User: Which surface of the target does this binder cover? The target is a bacterial BadM/Rrf2 family transcriptional regulator, and the design is an 83-residue minibinder.

Target: MKLTQYSDYSLRVLIYLGIQAEELSTISAISESYGISRNHIVKVVHQLGQLGYVETLRGKHGGLRLARKPAEINVGEVIRHTEASMSLVECFGDRNACVLTPHCVLRTAFSEALEAFLDVLDSYTLADLISRKRTLRRDLLPVVTDATPRPAK

Starting binder: RSLLEEEFEEAGDDKEESFYFMSAQRREILEKGDPSPEERRALSIIDELLEVLVEEDDDDDEAADARFARLRDELLAALRANQ

This is the structural model for those sequences.
């Protein structure tokens, strides 16, 4: 099973913004960090804004940030919004499998598997995904990091 | 002129700055609720501009650039009509 590019990019944008905390980010910075085209990031950010996950601030030093706290952003919720139709098999969206319904045990098994998948994701928030913030900041924020990590010892 | 008009005019053809402005303006109008006829017209124009920004590569689509410029001028005119 594969999630869509939209779901993948949406989670990446949310992770990037989550490690920035209250600092504004730019579309260009996110695009550069992940190697994803700017128009794809624009599309994702616009849709996340409509869903209430992201807000933009206008002005010369404008940009974007999370509209909700990371602990309030449920991963299963995000996936349900970004995967408008979660069809594992043809009988969820194709005609051939419909011949075996309404009592197809195989269709029931796949529905249960999909619910189990979403149930696992419902146990995660964005805060959980960014819990190793120092490592994520190093990997996603290239040179303009603070220089404050004190050497222990 | 209002501060909002100055910010949007300063963005000019910068699509990223225009995106931040339009997204923020759209959110503010919708959160206020009960939009005026002029605000509803502005929302319609903003939604079209945002669709243009989503559709294509930034620098290689002359039709998208022309449509963006036309819609930007319409938005500026709508904003000025509210003064």
């Amino acid at each position: 099973m594969k999630l869509t590019q939209y779901s993948d990019y949406s989670l990446r944008v949310l992770i990037y913004l989550g490690i920035q905390a209250e600092e504004l980010s730019t579309i260009s910075a996110i695009s550069e960090s992940y190697g994803i085209s700017r128009n794809h990031i624009v599309k994702v950010v616009h849709q996340l804004g409509q869903l209430g996950y992201v807000e933009t601030l206008r002005g010369k030093h404008g940009g974007l940030r999370l509209a909700r706290k990371p602990a309030e952003i449920n991963v299963g919720e995000v996936i349900r919004h970004t995967e408008a139709s979660m069809s594992l098999v043809e009988c969820f969206g194709d005609r051939n499998a419909c011949v075996l319904t309404p009592h197809c045990v195989l269709r029931t098994a796949f529905s249960e598997a999909l619910e189990a998948f979403l149930d696992v994701l419902d146990s995660y928030t964005l805060a959980d995904l960014i819990s190793r913030k120092r490592t994520l900041r190093r990997d996603l924020l290239p040179v303009v990091t603070d220089a404050t990590p004190r050497p222990a010892k | 002129r209002s501060l909002l008009e100055e910010e949007f005019e300063e963005a000019g053809d910068d699509k990223e700055e225009s995106f931040y402005f339009m997204s923020a303006q759209r959110r503010e109008i919708l959160e206020k609720g009960d939009p005026s006829p002029e605000e509803r017209r502005a929302l319609s124009i903003i939604d079209e501009l945002l669709e243009v920004l989503v559709e294509e590569d930034d620098d290689d689509d002359e039709a998208a650039d022309a449509r963006f410029a036309r819609l930007r001028d319409e938005l500026l005119a709508a904003l000025r009509a509210n003064q």

Model: It covers a helical patch including target Ile27, Ser28, Val42 and His46, and extends over strand residue Thr56 to the loop carrying Arg58. The binder's second helix supplies most of the contacts. All structures and outcomes here are computed predictions, untested by experiment.

User: Does the candidate with binder substitutions p.Leu4Pro and p.Glu16Lys show enhanced predicted affinity over the parent sequence, meaning the best design so far? Leu4 grazes target Arg58, while Glu16 hydrogen-bonds to target Ser28 and the backbone of Ile27 and Ser28.

Model: No, predicted affinity is greatly diminished, and no reliable binding pose emerges. Lysine cannot accept hydrogen bonds as glutamate does, and proline may disturb the first helix. Either could be responsible.

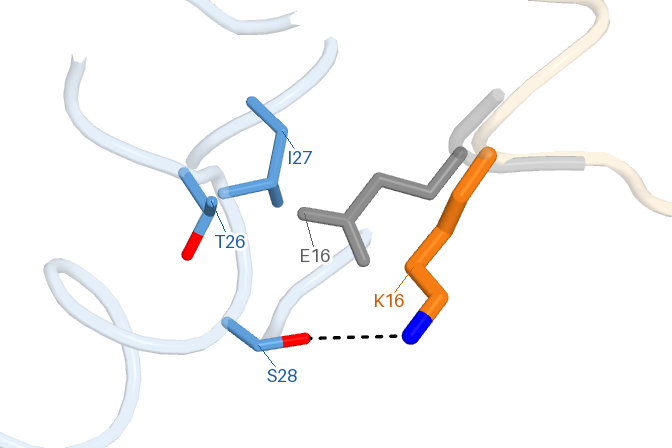
Binder p.Glu16Lys beside target Thr26, Ile27 and Ser28, with the old side chain gray, the new one orange and target residues blue. Here and below, any dashes link polar atoms that lie close in one sampled model; some don't hold up in repeat predictions, and the text doesn't count them.

User: Predict the direction in which p.Phe19Leu shifts affinity. Phe19 nestles against target Ile27, Val42, Val45 and His46.

Model: Downward; predicted affinity drops, and the binder's placement becomes uncertain. Leucine is still hydrophobic, but probably too small to fill this largely nonpolar patch as the ring does.

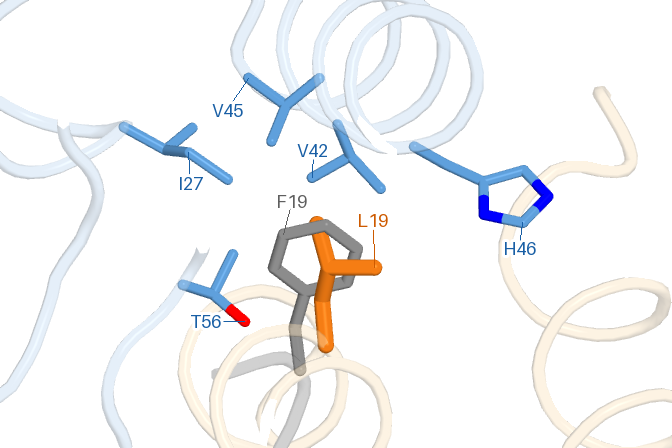
Binder p.Phe19Leu among target Ile27, Val42, Val45, His46 and Thr56.

User: Is p.Leu50Ser a predicted upgrade for binding? Leu50, in the third helix, rests against target His46.

Model: No, it's predicted to be a large downgrade, with no dependable pose. A small polar serine likely gives up packing that helps seat this helix.

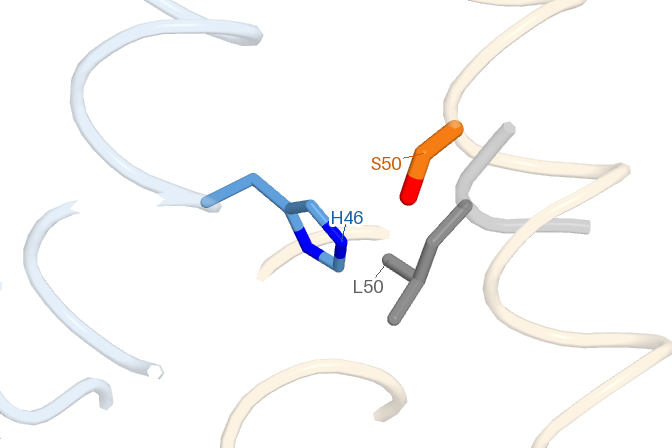
Binder p.Leu50Ser beside target His46.

User: Would p.Tyr20Ser be expected to hurt the binder's grip? Tyr20 lies against target Ile27, Thr56, Gly62 and Gly63. It hydrogen-bonds to the Ile27 backbone, and its own backbone bonds to Thr56.

Model: Yes, it is expected to weaken binding severely, leaving no convincing arrangement of the complex. Serine keeps a hydroxyl, but presumably can neither reach as far nor replace the ring's packing.

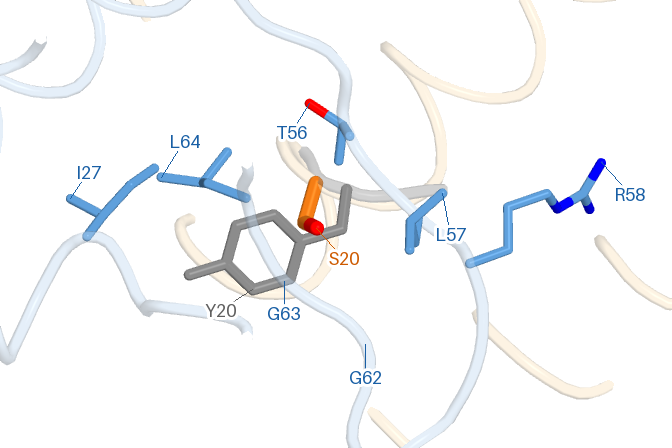
Binder p.Tyr20Ser with target Ile27, Thr56, Gly62, Gly63 and their neighbours.

User: Is the candidate with p.Glu16Gly and p.Leu53Tyr predicted to bind weaker than the parent sequence, or stronger? Glu16 bonds to target Ile27 and Ser28, while Leu53, in the third helix, only brushes target Asn39 and Val42.

Model: Much weaker, the prediction suggests, and the pose is unresolved. Glycine removes the carboxylate and may loosen the helix, while tyrosine could crowd the interface. Their effects can't be separated here.

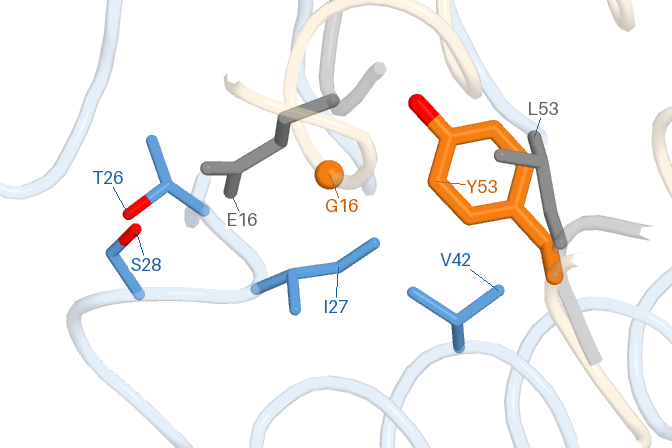
Binder p.Glu16Gly and p.Leu53Tyr with target Thr26, Ile27, Ser28 and Val42.

User: Briefly: p.Phe21Glu and binding? Phe21, in the second helix, leans on target Arg58.

Model: Impairs it, as modelled. Glutamate still touches Arg58 but forms no salt bridge despite its opposite charge. A broad aromatic face probably suits the arginine better from this position.

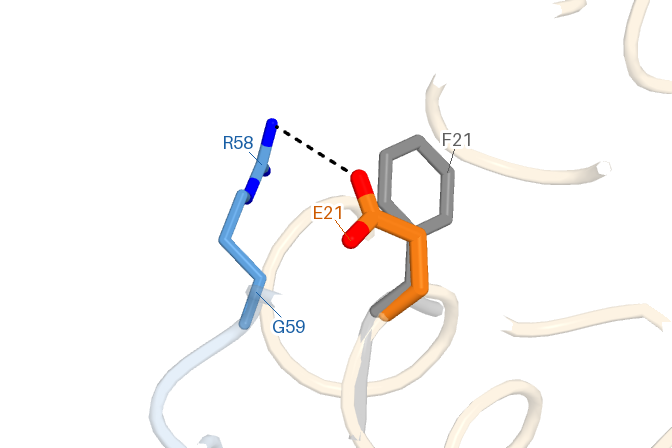
Binder p.Phe21Glu beside target Arg58 and Gly59.

User: Does the p.Ser23Thr candidate show enhanced computed affinity? Ser23, in the second helix, sits against target Thr56.

Model: Yes, predicted affinity is enhanced, and this becomes the parent sequence. Thr23 keeps the contact and adds a hydrogen bond to Thr56. The backbone of binder Ala24 gains a bond to target Arg58, while binder Glu7 loses its salt bridge there. Threonine's methyl may orient its hydroxyl, but with several contacts shifting, the cause is uncertain.

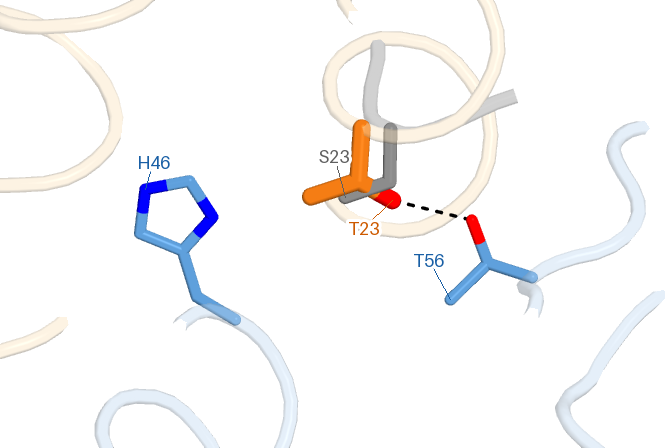
Binder p.Ser23Thr with target His46 and Thr56.

User: Which way are p.Phe19His and p.Ala24Gly together predicted to shift affinity? Phe19 covers the patch around target Ile27 and Val42. Ala24 touches target Arg58, and its backbone bonds to Thr56 and Arg58.

Model: Downward; computed affinity drops steeply, and no trustworthy pose remains. Histidine is probably too small and polar for that patch, and glycine may destabilize the helix, though neither is isolated here.

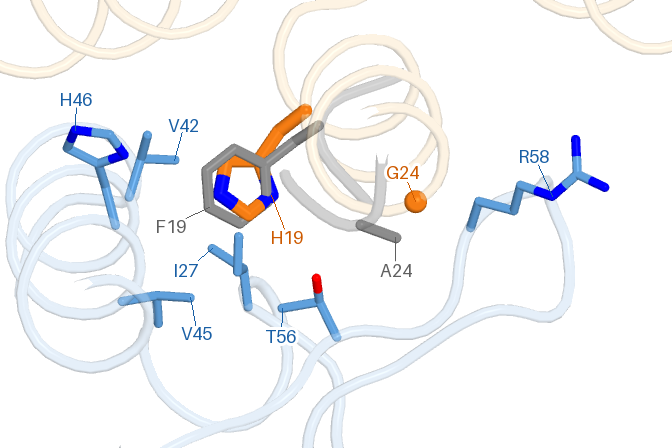
Binder p.Phe19His and p.Ala24Gly with target Ile27, Val42, Val45, His46, Thr56 and Arg58.

User: Is p.Glu17Gln with p.Gln25Leu an upgrade? Both are in the second helix, where Glu17 skims target Gly59 and Lys60, and Gln25 just reaches target Arg58.

Model: Yes, it's a predicted upgrade, and both join Thr23 in the parent sequence. Their contacts stay faint, with Gln17 also brushing target Gly62. Binder Glu7 regains its salt bridge to Arg58, and binder Ala24 now meets target Leu57 but loses its backbone bond to Arg58. The benefit may be indirect, perhaps through a steadier helix, and can't be assigned to either substitution.

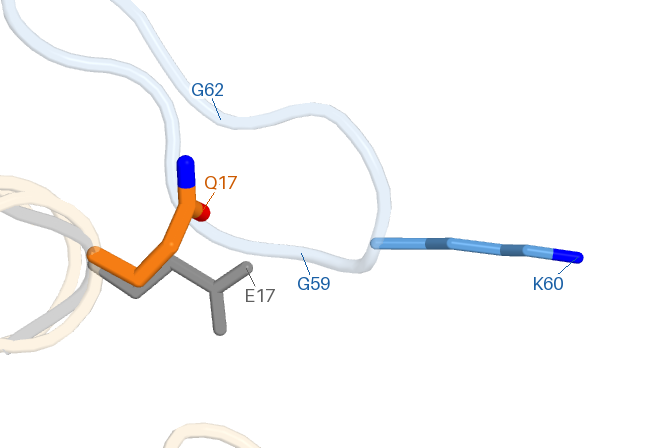
Binder p.Glu17Gln near target Gly59, Lys60 and Gly62.

User: Would p.Glu7Phe be expected to hurt the grip? Glu7, in the first helix, lies against target Arg58 and Gly59, pairing with the arginine's charge and hydrogen-bonding to the glycine's backbone.

Model: Yes, it is predicted to weaken binding. Phe7 makes no lasting target contact, which suggests that this position depends on polar interactions a ring cannot supply.

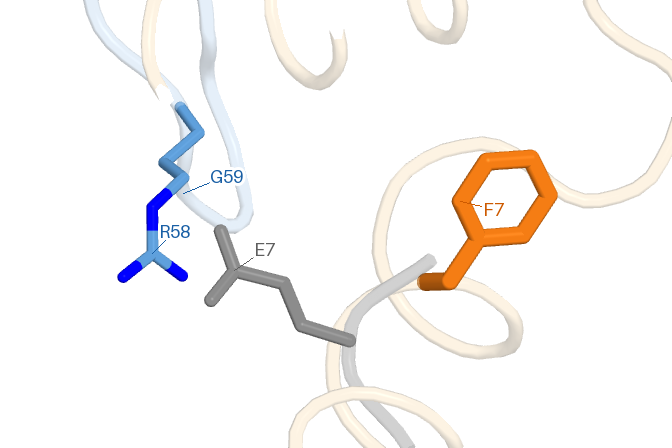
Binder p.Glu7Phe with target Arg58 and Gly59.

User: Is the p.Leu50Pro candidate expected to bind weaker or stronger? In the current parent sequence, Leu50 only grazes target His46.

Model: Far weaker, by prediction. Pro50 does press against His46, but the pose shifts. Binder Arg27 gains a salt bridge to target Glu55, and binder Leu53 meets target Val42. Meanwhile, binder Glu16 loses its bond to the target's Ile27 backbone, and binder Ala24 and Val54 lose their packing against target Leu57 and Lys43, respectively. Proline likely distorts the third helix, at a cost the new contacts don't repay.

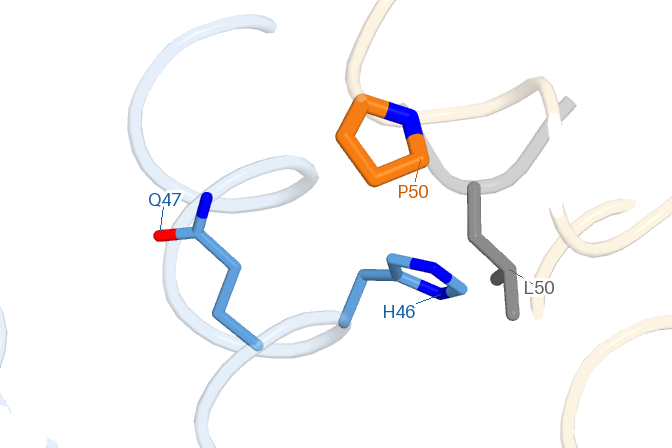
Binder p.Leu50Pro near target His46 and Gln47, with the old binder laid onto the new pose.

User: Briefly: p.Leu4Ala and binding? Leu4 makes only glancing contact with target Arg58.

Model: No appreciable effect is predicted, so the parent sequence stays. Alanine grazes Arg58 too and suits a helix, so leucine's bulk seems dispensable.

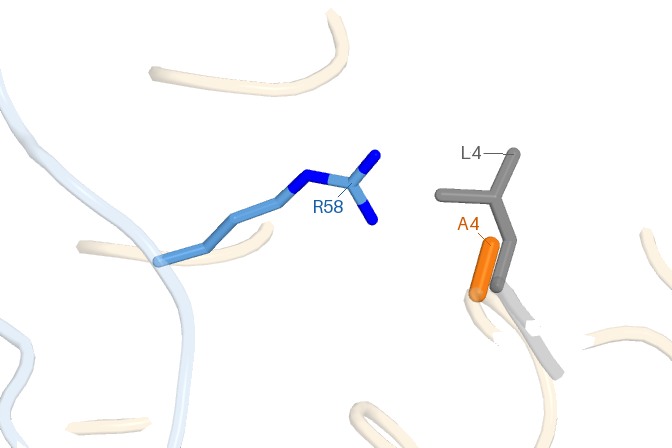
Binder p.Leu4Ala near target Arg58.

User: Does the candidate with p.Glu16Arg and p.Ala24Gln show enhanced predicted affinity? Glu16 bonds to target Ile27 and Ser28. Ala24 fits against target Leu57 and Arg58, with a backbone bond to Thr56.

Model: No, modelled affinity is sharply diminished, without a credible pose. Arginine cannot replace a hydrogen-bond acceptor, and glutamine may be too bulky. Every replacement of Glu16 so far fares badly, which implicates it, but each comes with a second substitution.

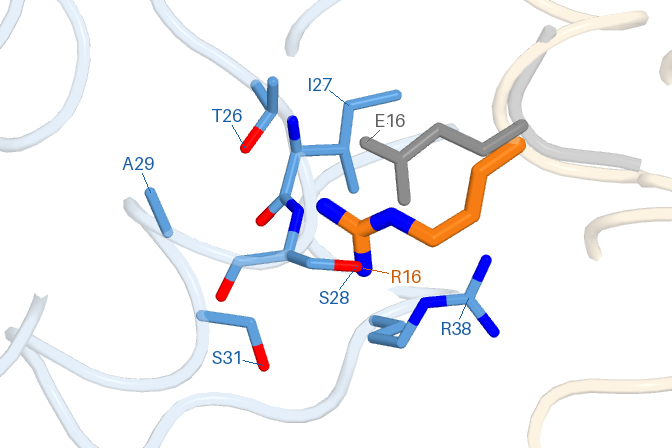
Binder p.Glu16Arg, laid onto the earlier design's pose, near target residues including Ile27, Ser28 and Arg38.

User: Predict the direction in which p.Thr23Ser shifts affinity. Thr23 touches and hydrogen-bonds to target Thr56.

Model: Neither direction; predicted affinity is about unchanged, and Thr23 stays. Serine keeps the contact without the hydrogen bond. Despite threonine's earlier gain, that bond seems to matter little in this background.

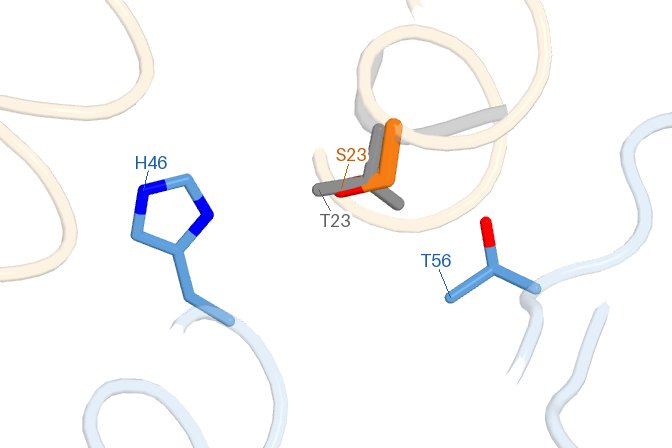
Binder p.Thr23Ser with target His46 and Thr56.

User: Is p.Asn82Val an upgrade? Asn82, in the fourth helix, has no persistent contact with the target.

Model: Yes, it's a computed upgrade, and Val82 enters the parent sequence. Valine makes no stable target contact either, so the contacts don't explain the gain.

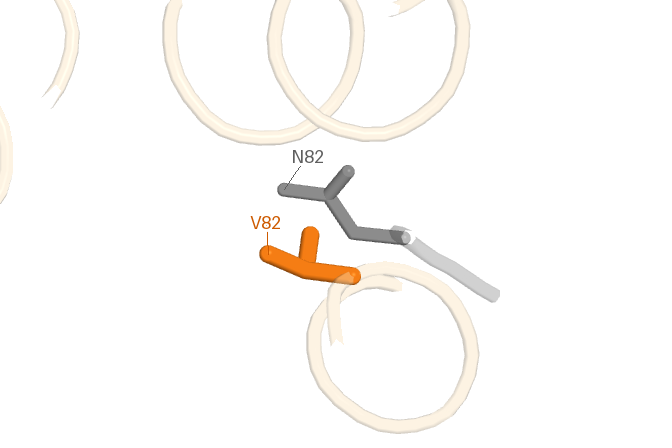
Binder p.Asn82Val, with no target residue close enough to draw.

User: Would p.Ala24Ser with p.Arg70Glu be predicted to hurt the grip? Ala24 contacts target Thr56, Leu57 and Arg58, while Arg70, in the fourth helix, has no regular target partner.

Model: No, binding is expected to hold steady, and neither is kept. Ser24 retains those contacts and adds a hydrogen bond to Arg58. However, binder Glu7 loses its bond to target Gly59, and binder Tyr20 its backbone bond to target Thr56. The changes may cancel, with Glu70's part unknown.

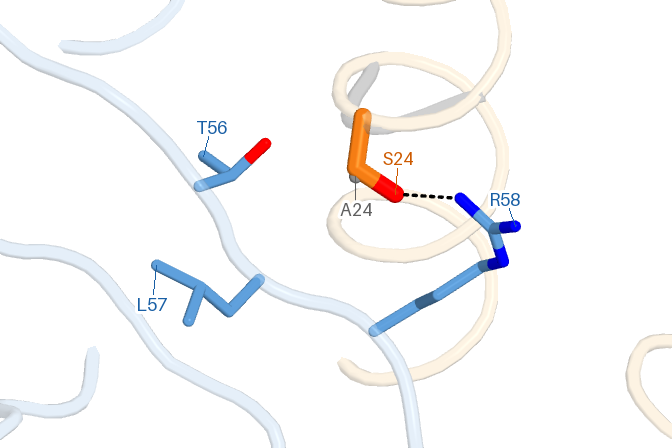
Binder p.Ala24Ser beside target Thr56, Leu57 and Arg58.

User: Is the p.Leu50Tyr candidate predicted to bind weaker or stronger? Leu50 now rests against target His46.

Model: Weaker, according to the prediction. Tyr50 still meets His46, binder Gln17 gains a bond to the target's Gly62 backbone, and binder Arg27 pairs with target Glu55. But binder Glu7 loses its packing against target Arg58 and its bond to Gly59, and binder Glu16 loses its bond to target Ile27. The larger ring may nudge the binder out of position.

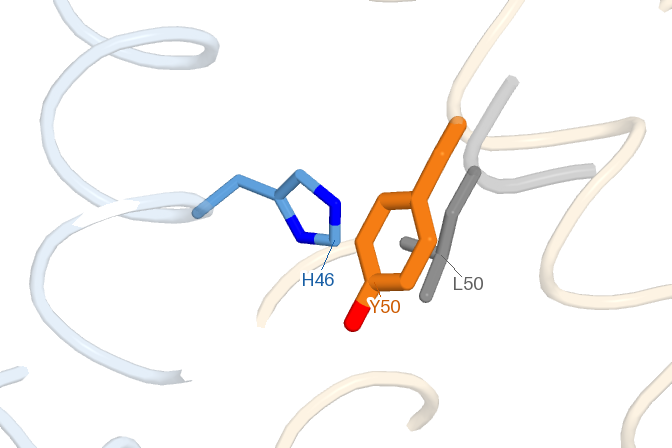
Binder p.Leu50Tyr beside target His46.

User: Which design comes out best overall?

Model: The one carrying p.Glu17Gln, p.Ser23Thr, p.Gln25Leu and p.Asn82Val. It is predicted to bind far better than the start, with a confidently modelled interface.

Final binder: RSLLEEEFEEAGDDKEQSFYFMTALRREILEKGDPSPEERRALSIIDELLEVLVEEDDDDDEAADARFARLRDELLAALRAVQ

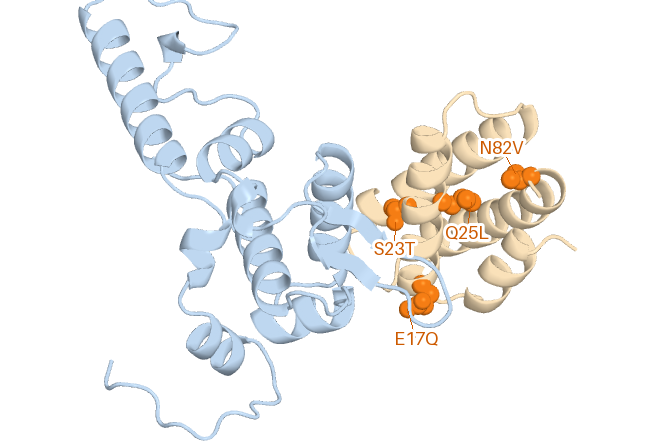
The final complex, with the target pale blue, the binder pale orange and side chains that differ from the start as orange spheres.

User: What does this target want from a binder?

Model: The predictions favor a second helix with large aromatics: Phe19 on the patch around target Ile27 and Val42, Tyr20 between target Ile27 and Thr56, and Phe21 against target Arg58. They also favor carboxylates, with Glu7 facing target Arg58 and Gly59 and, on less direct evidence, Glu16 facing target Ile27 and Ser28. Binder Glu28 also pairs with Arg58, but is never varied.

Small side chains suit binder positions 23 and 24, along the target's strand, and leucine at binder position 50 does better than serine, proline or tyrosine. Positions with little or no contact can bring gains too, for less clear reasons.

The predictions argue against shrinking the aromatics, removing those carboxylates or putting helix breakers at the interface. A new hydrogen bond or salt bridge is no assurance of improvement when existing contacts are lost along the way.